Target, the ubiquitin-like-conjugating enzyme ATG10 from Drosophila: MGDLSWNEFLSQAKQFYEISQELGDAWILQEKDSNPPNTFLKISQKIKNQKDLVNVEYHVVYSVSYQVPMLFLQAHRSDGSLLDLDAVWQLFMPETNSEDLYQILTQMDHPVLFRPFMALHPCRTAEVLKQFGEPSKNQVLTFISLYGPKVQLHLQNAYGLATKYT

Starting binder, a 118-residue nanobody (VHH): QVQLVESGGGLVRPGGSLRLSCAASGSISFSTLFGWYRQAPGKQRELVARILNEILIEYADSVKGRFTISRDNAKNAVYLQMNSLKPEDTAVYYCNAADIDDPEADYWGQGTQVTVSS

A model of the two together, with the target as the first chain:
Amino acid sequence: MGDLSWNEFLSQAKQFYEISQELGDAWILQEKDSNPPNTFLKISQKIKNQKDLVNVEYHVVYSVSYQVPMLFLQAHRSDGSLLDLDAVWQLFMPETNSEDLYQILTQMDHPVLFRPFMALHPCRTAEVLKQFGEPSKNQVLTFISLYGPKVQLHLQNAYGLATKYT
Amino acid sequence: QVQLVESGGGLVRPGGSLRLSCAASGSISFSTLFGWYRQAPGKQRELVARILNEILIEYADSVKGRFTISRDNAKNAVYLQMNSLKPEDTAVYYCNAADIDDPEADYWGQGTQVTVSS
């Protein structure tokens, strides 16, 4: 199956975080004091946008309604101002028609923080994950490697080697 | 539309090596999933290896540790390095391209013969 339970997501997010610690990158496993689902993966990076250096914060969050991981983000300019949806579209998808963009990247409520973030639309995520989904493989890692590049989030290639040896 | 052309097949002794190449053209993107499949006479076609990117690579159990798939996006080429070949690897090998975002996009090459015998 391409969908995940909360417990499967949590276990796999923890495994991903352990690999991240071994590789020395900056992923964080964020746990909130609320009832589950209350845990997500977080990382920030700076992306050059014309003359500015934009800070993009990415969250990999479990969606109860879709039963898959989802990728949420917020982006801030160097002056601290938040990029709106049009600016995020220009940053990541400058060649995409605006009519198609709502099907790909749109504003949604964050399932843990309960406030608006930008999110990759989860359409067909379960079907896509099923294509790579032996139960022993980490589907959180698979999700990030499939969908992260759409928003310039690239995992180190060493993540692929780590999963092959575990 | 995607066109796929395989090359590099041939005859080799057990324990030998071959490198298959697949040249791809047409509507190729980072969502294009490339694969190598094989079919021996009288058997069903089976997955050998497939690749989306350097992290998302899958091998059939029978070839793990012996075969390596790789992808060169600049050349739109996919390779299958086959080491420690066995007679059981004898088959026609097919290159496949599918699209993760479009389940109807599924393209096949014409195949290249690999024969492993003494």

The site is largely helical. It offers hydrophobic side chains (V128, F132, L141, L146, Y147, L155) among polar and charged ones (R124, Q131, E134, S145, K150). The nanobody meets it mostly through CDR2, with help from CDR1 and CDR3. Numbering runs sequentially along each chain, without an antibody scheme.

All structures and binding outcomes here are computed, and none is an experimental measurement. Each variant is compared with the parent sequence, meaning the best design up to that point.

## Variant 1: D101F

In CDR3, D101 forms a salt bridge with target K150. Swapping it for phenylalanine is predicted to improve binding, and this becomes the parent sequence. F101 lies against target Y147 and K150, and its backbone hydrogen-bonds to R124. Covering a tyrosine ring and the aliphatic stem of a lysine is probably worth more than an exposed ion pair.

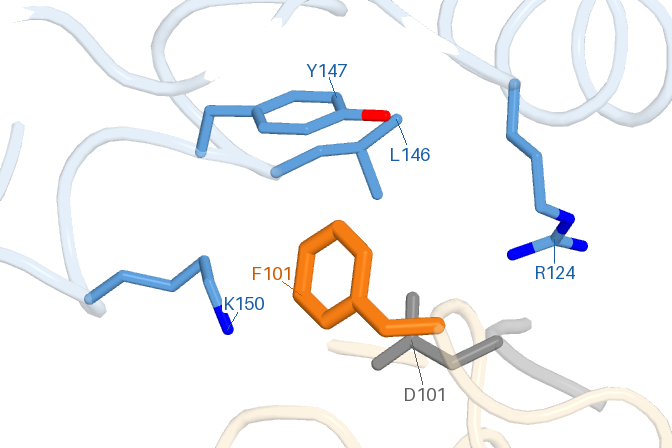
D101F near target R124, L146, Y147 and K150, with the old side chain in gray, the new one in orange and target residues in blue. In every panel, a dashed line is a polar contact in that particular model; only those that persist from model to model count as bonds in the text.

## Variant 2: E58L

E58, in CDR2, rests against target P135 in the current parent sequence. The leucine variant underperforms in silico and is dropped. L58 touches the same proline, so the contacts do not explain the loss.

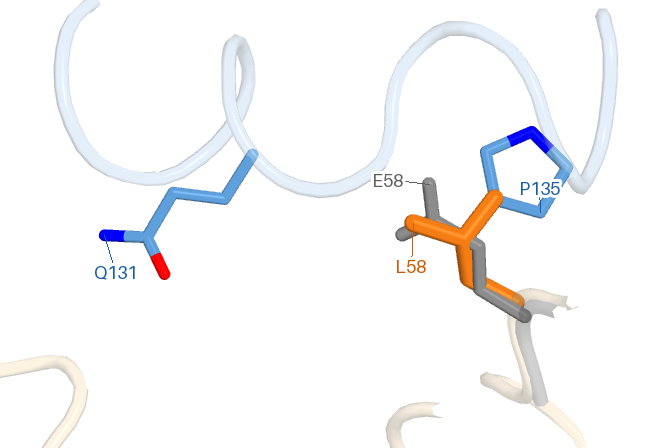
E58L with target Q131 and P135.

## Variant 3: L52A

L52 of CDR2 leans on target L146. Trimming it to alanine is predicted to be neutral, so the parent sequence stays. A52 touches target F132 instead. Binder R50 gains a hydrogen bond to Q131 and contact with F132, and binder I55 reaches N157, but F101 loses its backbone bond to R124. These gains and losses may roughly cancel.

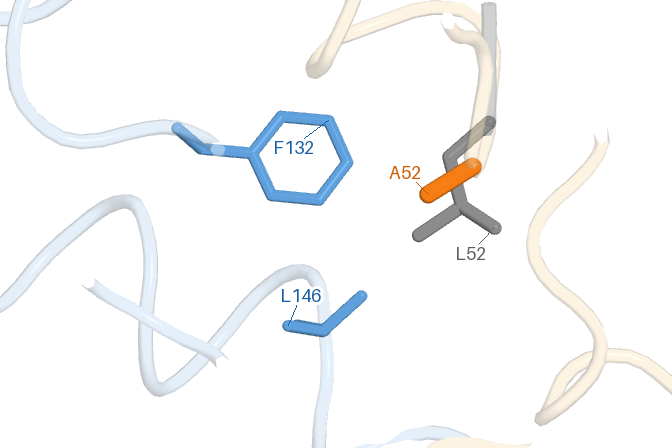
L52A beside target F132 and L146.

## Variant 4: F30S

The CDR1 ring of F30 covers target P149 and K150. With serine there, the design is about level by the score, and the swap is not kept. S30 makes no lasting contact with the target, which suggests the ring contributes little in this background.

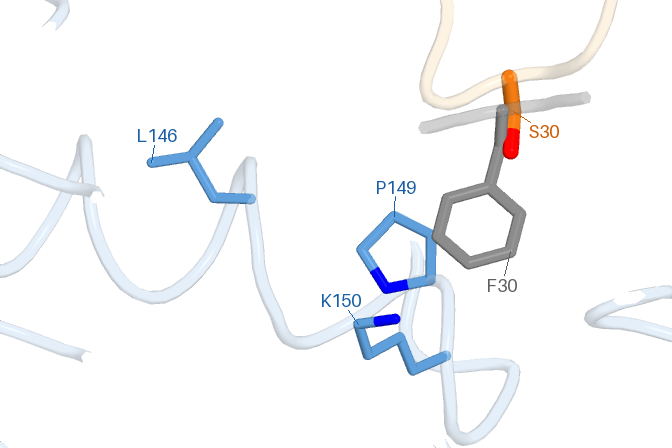
F30S near target L146, P149 and K150.

## Variant 5: L56S

L56 in CDR2 sits against target T142, S145 and L146. Serine is predicted to destabilize the complex severely and is rejected. No reliable binding mode emerges, so there are no new contacts to inspect. A hydroxyl may be costly on this mostly nonpolar patch, although the swap changes size and polarity together.

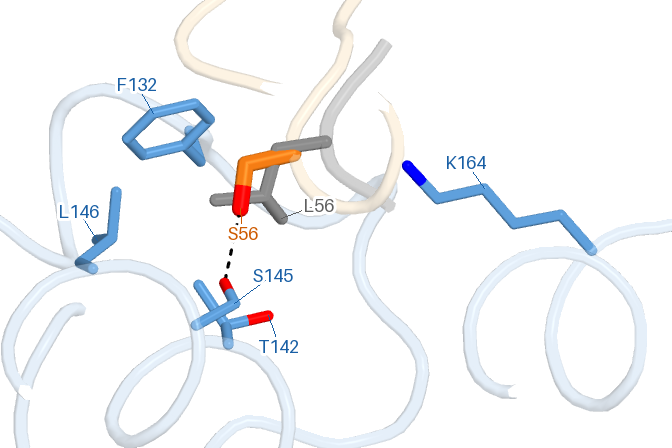
L56S with target F132, T142, S145, L146 and K164.

## Variant 6: F101E

F101 contacts target Y147 and K150, with a backbone hydrogen bond to R124. Glutamate is inferior by the score, so phenylalanine stays. E101 restores a salt bridge to K150, and neighboring binder I100 picks up V128, but the Y147 contact and the R124 bond disappear. Both acids now trail the ring, suggesting that nonpolar coverage matters more here than charge pairing.

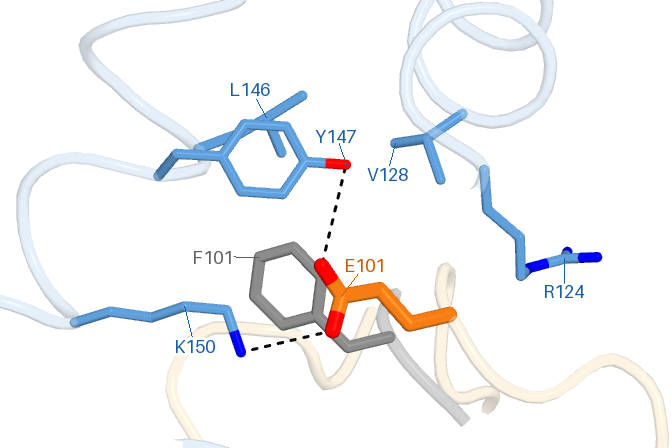
F101E among target R124, V128, L146, Y147 and K150.

## Variant 7: I100W

I100, in CDR3, touches target L146. Tryptophan is predicted to be strongly deleterious and is discarded. The nanobody can no longer be placed with confidence, plausibly because the indole is too large for the space that isoleucine occupies.

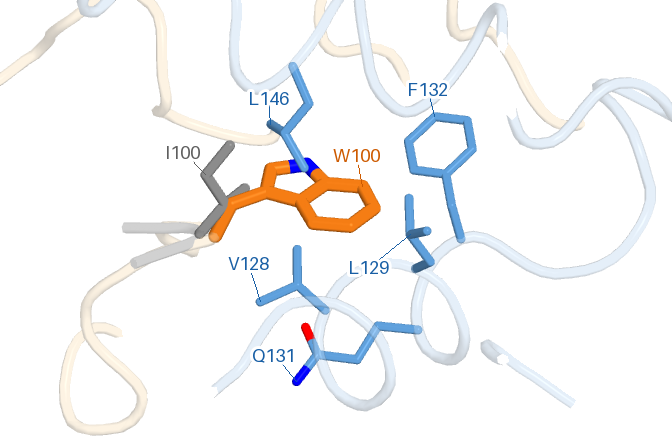
I100W facing target V128, L129, Q131, F132 and L146.

## Variant 8: L33Y+L56A+E58L

In the parent sequence, L33 of CDR1 touches target F132, L56 lies on T142, S145 and L146, and E58 meets P135. The triple swap outperforms in silico and becomes the new parent sequence.

Y33, A56 and L58 all contact target F132, with A56 also touching L146 and L58 reaching E134. Binder R50 and L52 join them on F132, and R50 gains a hydrogen bond to Q131, while F101 loses its backbone bond to R124. The likely benefit is a closer enclosure of the F132 ring, but this variant cannot assign credit to one swap. Note that E58L alone was unfavorable. Alanine's presence at 56 also hints that serine's problem was polarity, though the backgrounds differ.

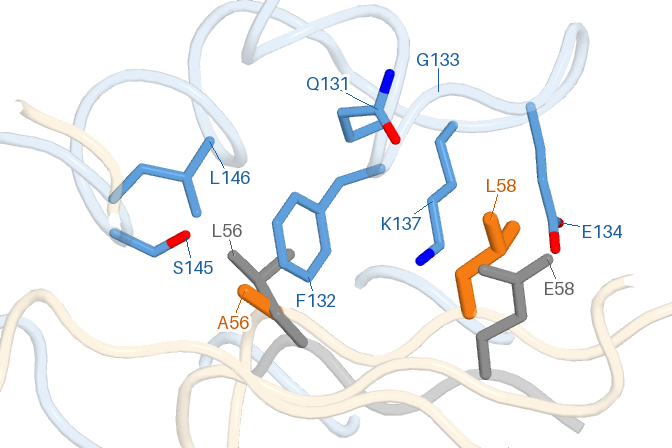
L56A and E58L with target Q131, F132, G133, E134, K137, S145 and L146.

## Variant 9: P103T

P103 in CDR3 rests on target R124. Threonine is predicted to impair binding, and proline is retained. T103 still touches R124, so the contacts give no explanation. Proline restricts the backbone and may help hold the loop in shape.

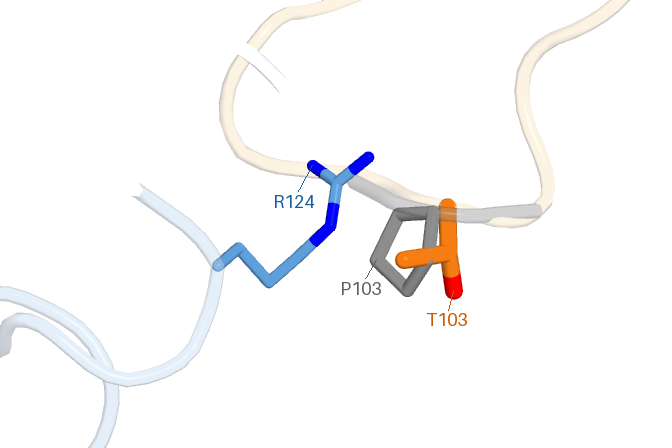
P103T next to target R124.

## Variant 10: R50N+I51N+D102E

R50 of CDR2 hydrogen-bonds to both the backbone and side chain of target Q131 and lies against Q131 and F132. Its neighbor I51 only grazes F132, and D102 in CDR3 makes marginal contact with R124. The combination is far inferior by the score and is rejected. It yields no dependable model of the complex. Losing arginine's reach is an obvious suspect, but a polar residue at 51 could also disturb the nanobody's own packing, and D102E is not tested separately.

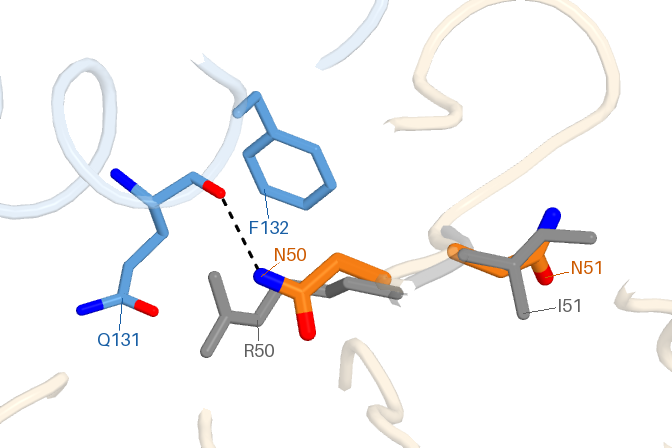
R50N and I51N by target Q131 and F132.

## Variant 11: I55V

I55 in CDR2 nestles among target L141, S145, L155 and G160. Valine underperforms in silico, leaving the parent sequence unchanged. V55 keeps L141 and S145 but no longer reaches L155 or G160. Being one carbon shorter, it probably leaves this hydrophobic recess underfilled.

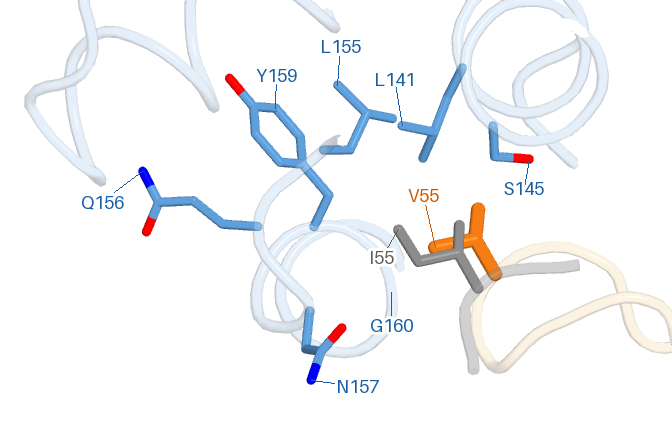
I55V amid target L141, S145, L155, Q156, N157, Y159 and G160.

## Variant 12: L58K

L58 contacts target F132 and E134. Lysine is predicted to leave binding essentially unchanged and is not adopted. K58 still touches F132 and hydrogen-bonds to the backbone of G133, without forming a salt bridge to E134. Its long methylene chain can apparently stand in for leucine.

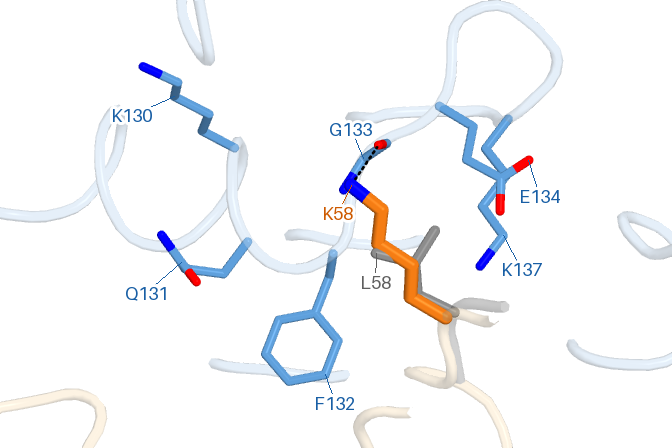
L58K alongside target K130, Q131, F132, G133, E134 and K137.

## Variant 13: I51Y+L58F+I100F

I51 brushes target F132, and L58 lies on F132 and E134. I100 now contacts V128, L146 and Y147, with a backbone hydrogen bond to R124. Making all three aromatic is predicted to destabilize the complex greatly, and the variant is discarded. Its placement on the target is uncertain. Crowding at 100 would fit the tryptophan result, but either of the other rings could be responsible.

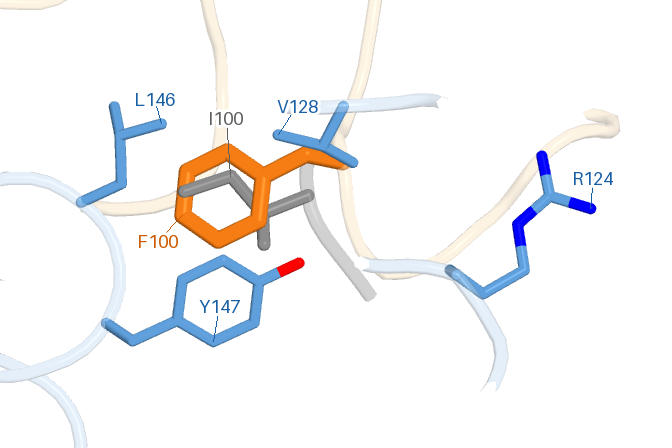
I100F with target R124, V128, L146 and Y147.

## Variant 14: A56L+L58N+F101D

A56 touches target F132 and L146, L58 touches F132 and E134, and F101 lies against I104, Y147 and K150. Together the swaps are predicted to be deleterious, so none is carried forward.

L56 adds contacts with target T142 and S145, and N58 hydrogen-bonds to the F132 backbone. D101 regains the K150 salt bridge but sits near the like charge of target D100. Elsewhere on the binder, Y33 gains a hydrogen bond to Q131, R50 loses its side-chain bond and packing there, and N53 loses its bond to the S145 backbone. An acid at 101 has been unfavorable before, though the blame cannot be divided here.

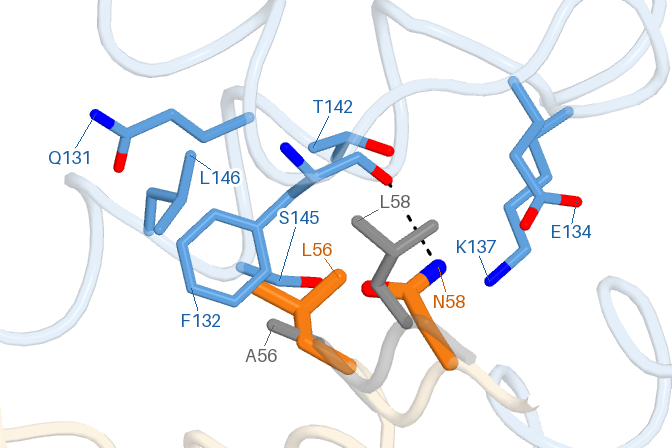
A56L and L58N near target Q131, F132, E134, K137, T142, S145 and L146.

## Variant 15: A56L

Here the only swap is at A56, which sits on target F132 and L146. Leucine is predicted to impair binding sharply, so alanine stays. L56 keeps both contacts and adds T142 and S145. However, binder N53 loses its bond to the S145 backbone, I55 loses S145, and F101 loses I104.

The larger side chain seems to prop the loop away from the helix, gaining contacts at its neighbors' expense. This isolates alanine's value alongside Y33 and L58. The contacts do not show why the previous variant, which also carries L56, suffers less.

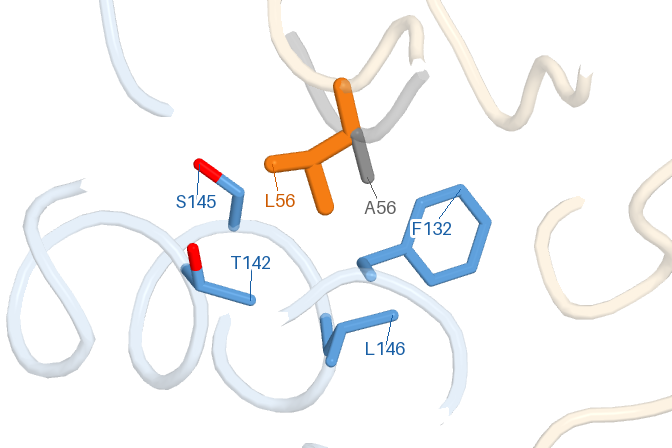
A56L against target F132, T142, S145 and L146.

## Variant 16: L52A

L52 now touches both target F132 and L146. Alanine is predicted to improve binding substantially, and this becomes the parent sequence. A52 keeps F132 and gives up L146, which by itself does not explain the gain. Less bulk may let CDR2 settle closer to the target. The same swap was neutral in variant 3, so its benefit appears to depend on the changes since made at 33, 56 and 58.

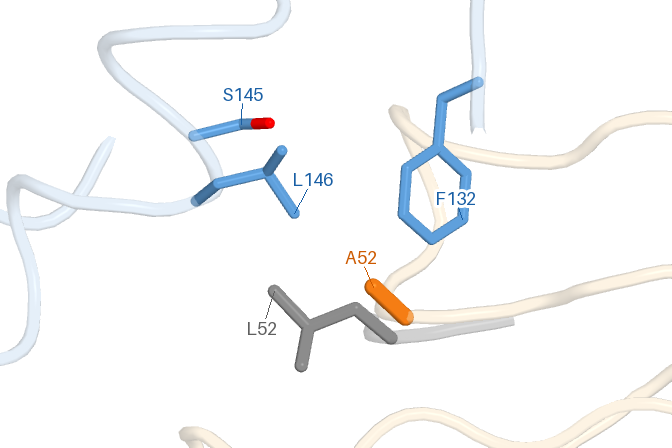
L52A with target F132, S145 and L146.

## Variant 17: S29D+F30S+D99F

In CDR1, S29 has no persistent target contact, while F30 covers target P149 and K150. In CDR3, the backbone of D99 hydrogen-bonds to R124. This set underperforms badly in silico and is rejected. No trustworthy pose is obtained. F30S alone was neutral in an earlier background, so suspicion leans toward the new charge at 29 or the bulk at 99, but neither is isolated.

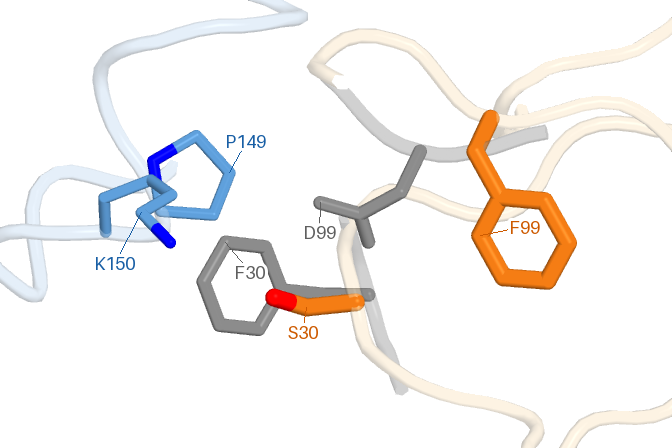
F30S and D99F, with target P149 and K150.

## The resulting design

The best design overall is variant 16, which carries L33Y+L52A+L56A+E58L+D101F. It is far superior to the start by the score, and its interface is modelled with confidence.

Final sequence: QVQLVESGGGLVRPGGSLRLSCAASGSISFSTYFGWYRQAPGKQRELVARIANEIAILYADSVKGRFTISRDNAKNAVYLQMNSLKPEDTAVYYCNAADIFDPEADYWGQGTQVTVSS

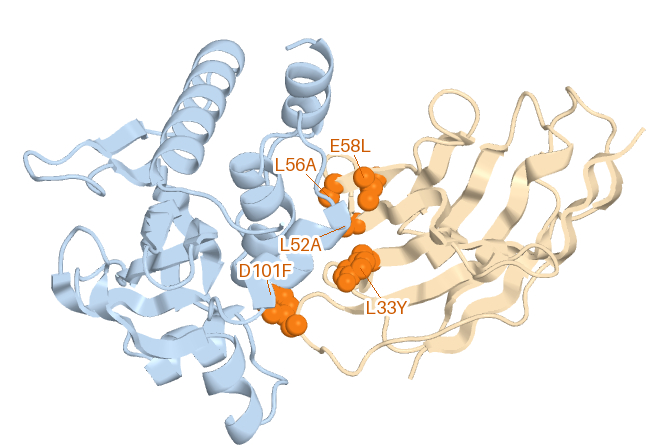
The final complex, with the target in pale blue, the binder in pale orange and side chains that differ from the start as orange spheres.

## What the target wants

The predictions favor enclosing target F132 with binder Y33, R50, A52, A56 and L58. Positions 52 and 56 do best small and nonpolar once Y33 and L58 are present, and 58 accepts leucine or lysine in that setting. Position 55 prefers isoleucine to valine, probably for its reach toward target L155.

Polar contacts surround this core in the final model. Binder R50 hydrogen-bonds to target Q131, N53 to S145, the I57 backbone to K137, and the D99 and I100 backbones to R124. Framework K64 forms a salt bridge with E134. None of these bonds is tested in isolation.

In CDR3, the predictions favor isoleucine at 100 against target V128, L146 and Y147, an aromatic ring at 101 against I104, Y147 and K150, and proline at 103. They argue against acids at 101, even with a salt bridge available, and against tryptophan at 100, serine at 56, or leucine at 56 beside Y33 and L58. Around F132 they reward side chains that fit together, so a swap that does nothing in one background is worth retesting after its neighbors change.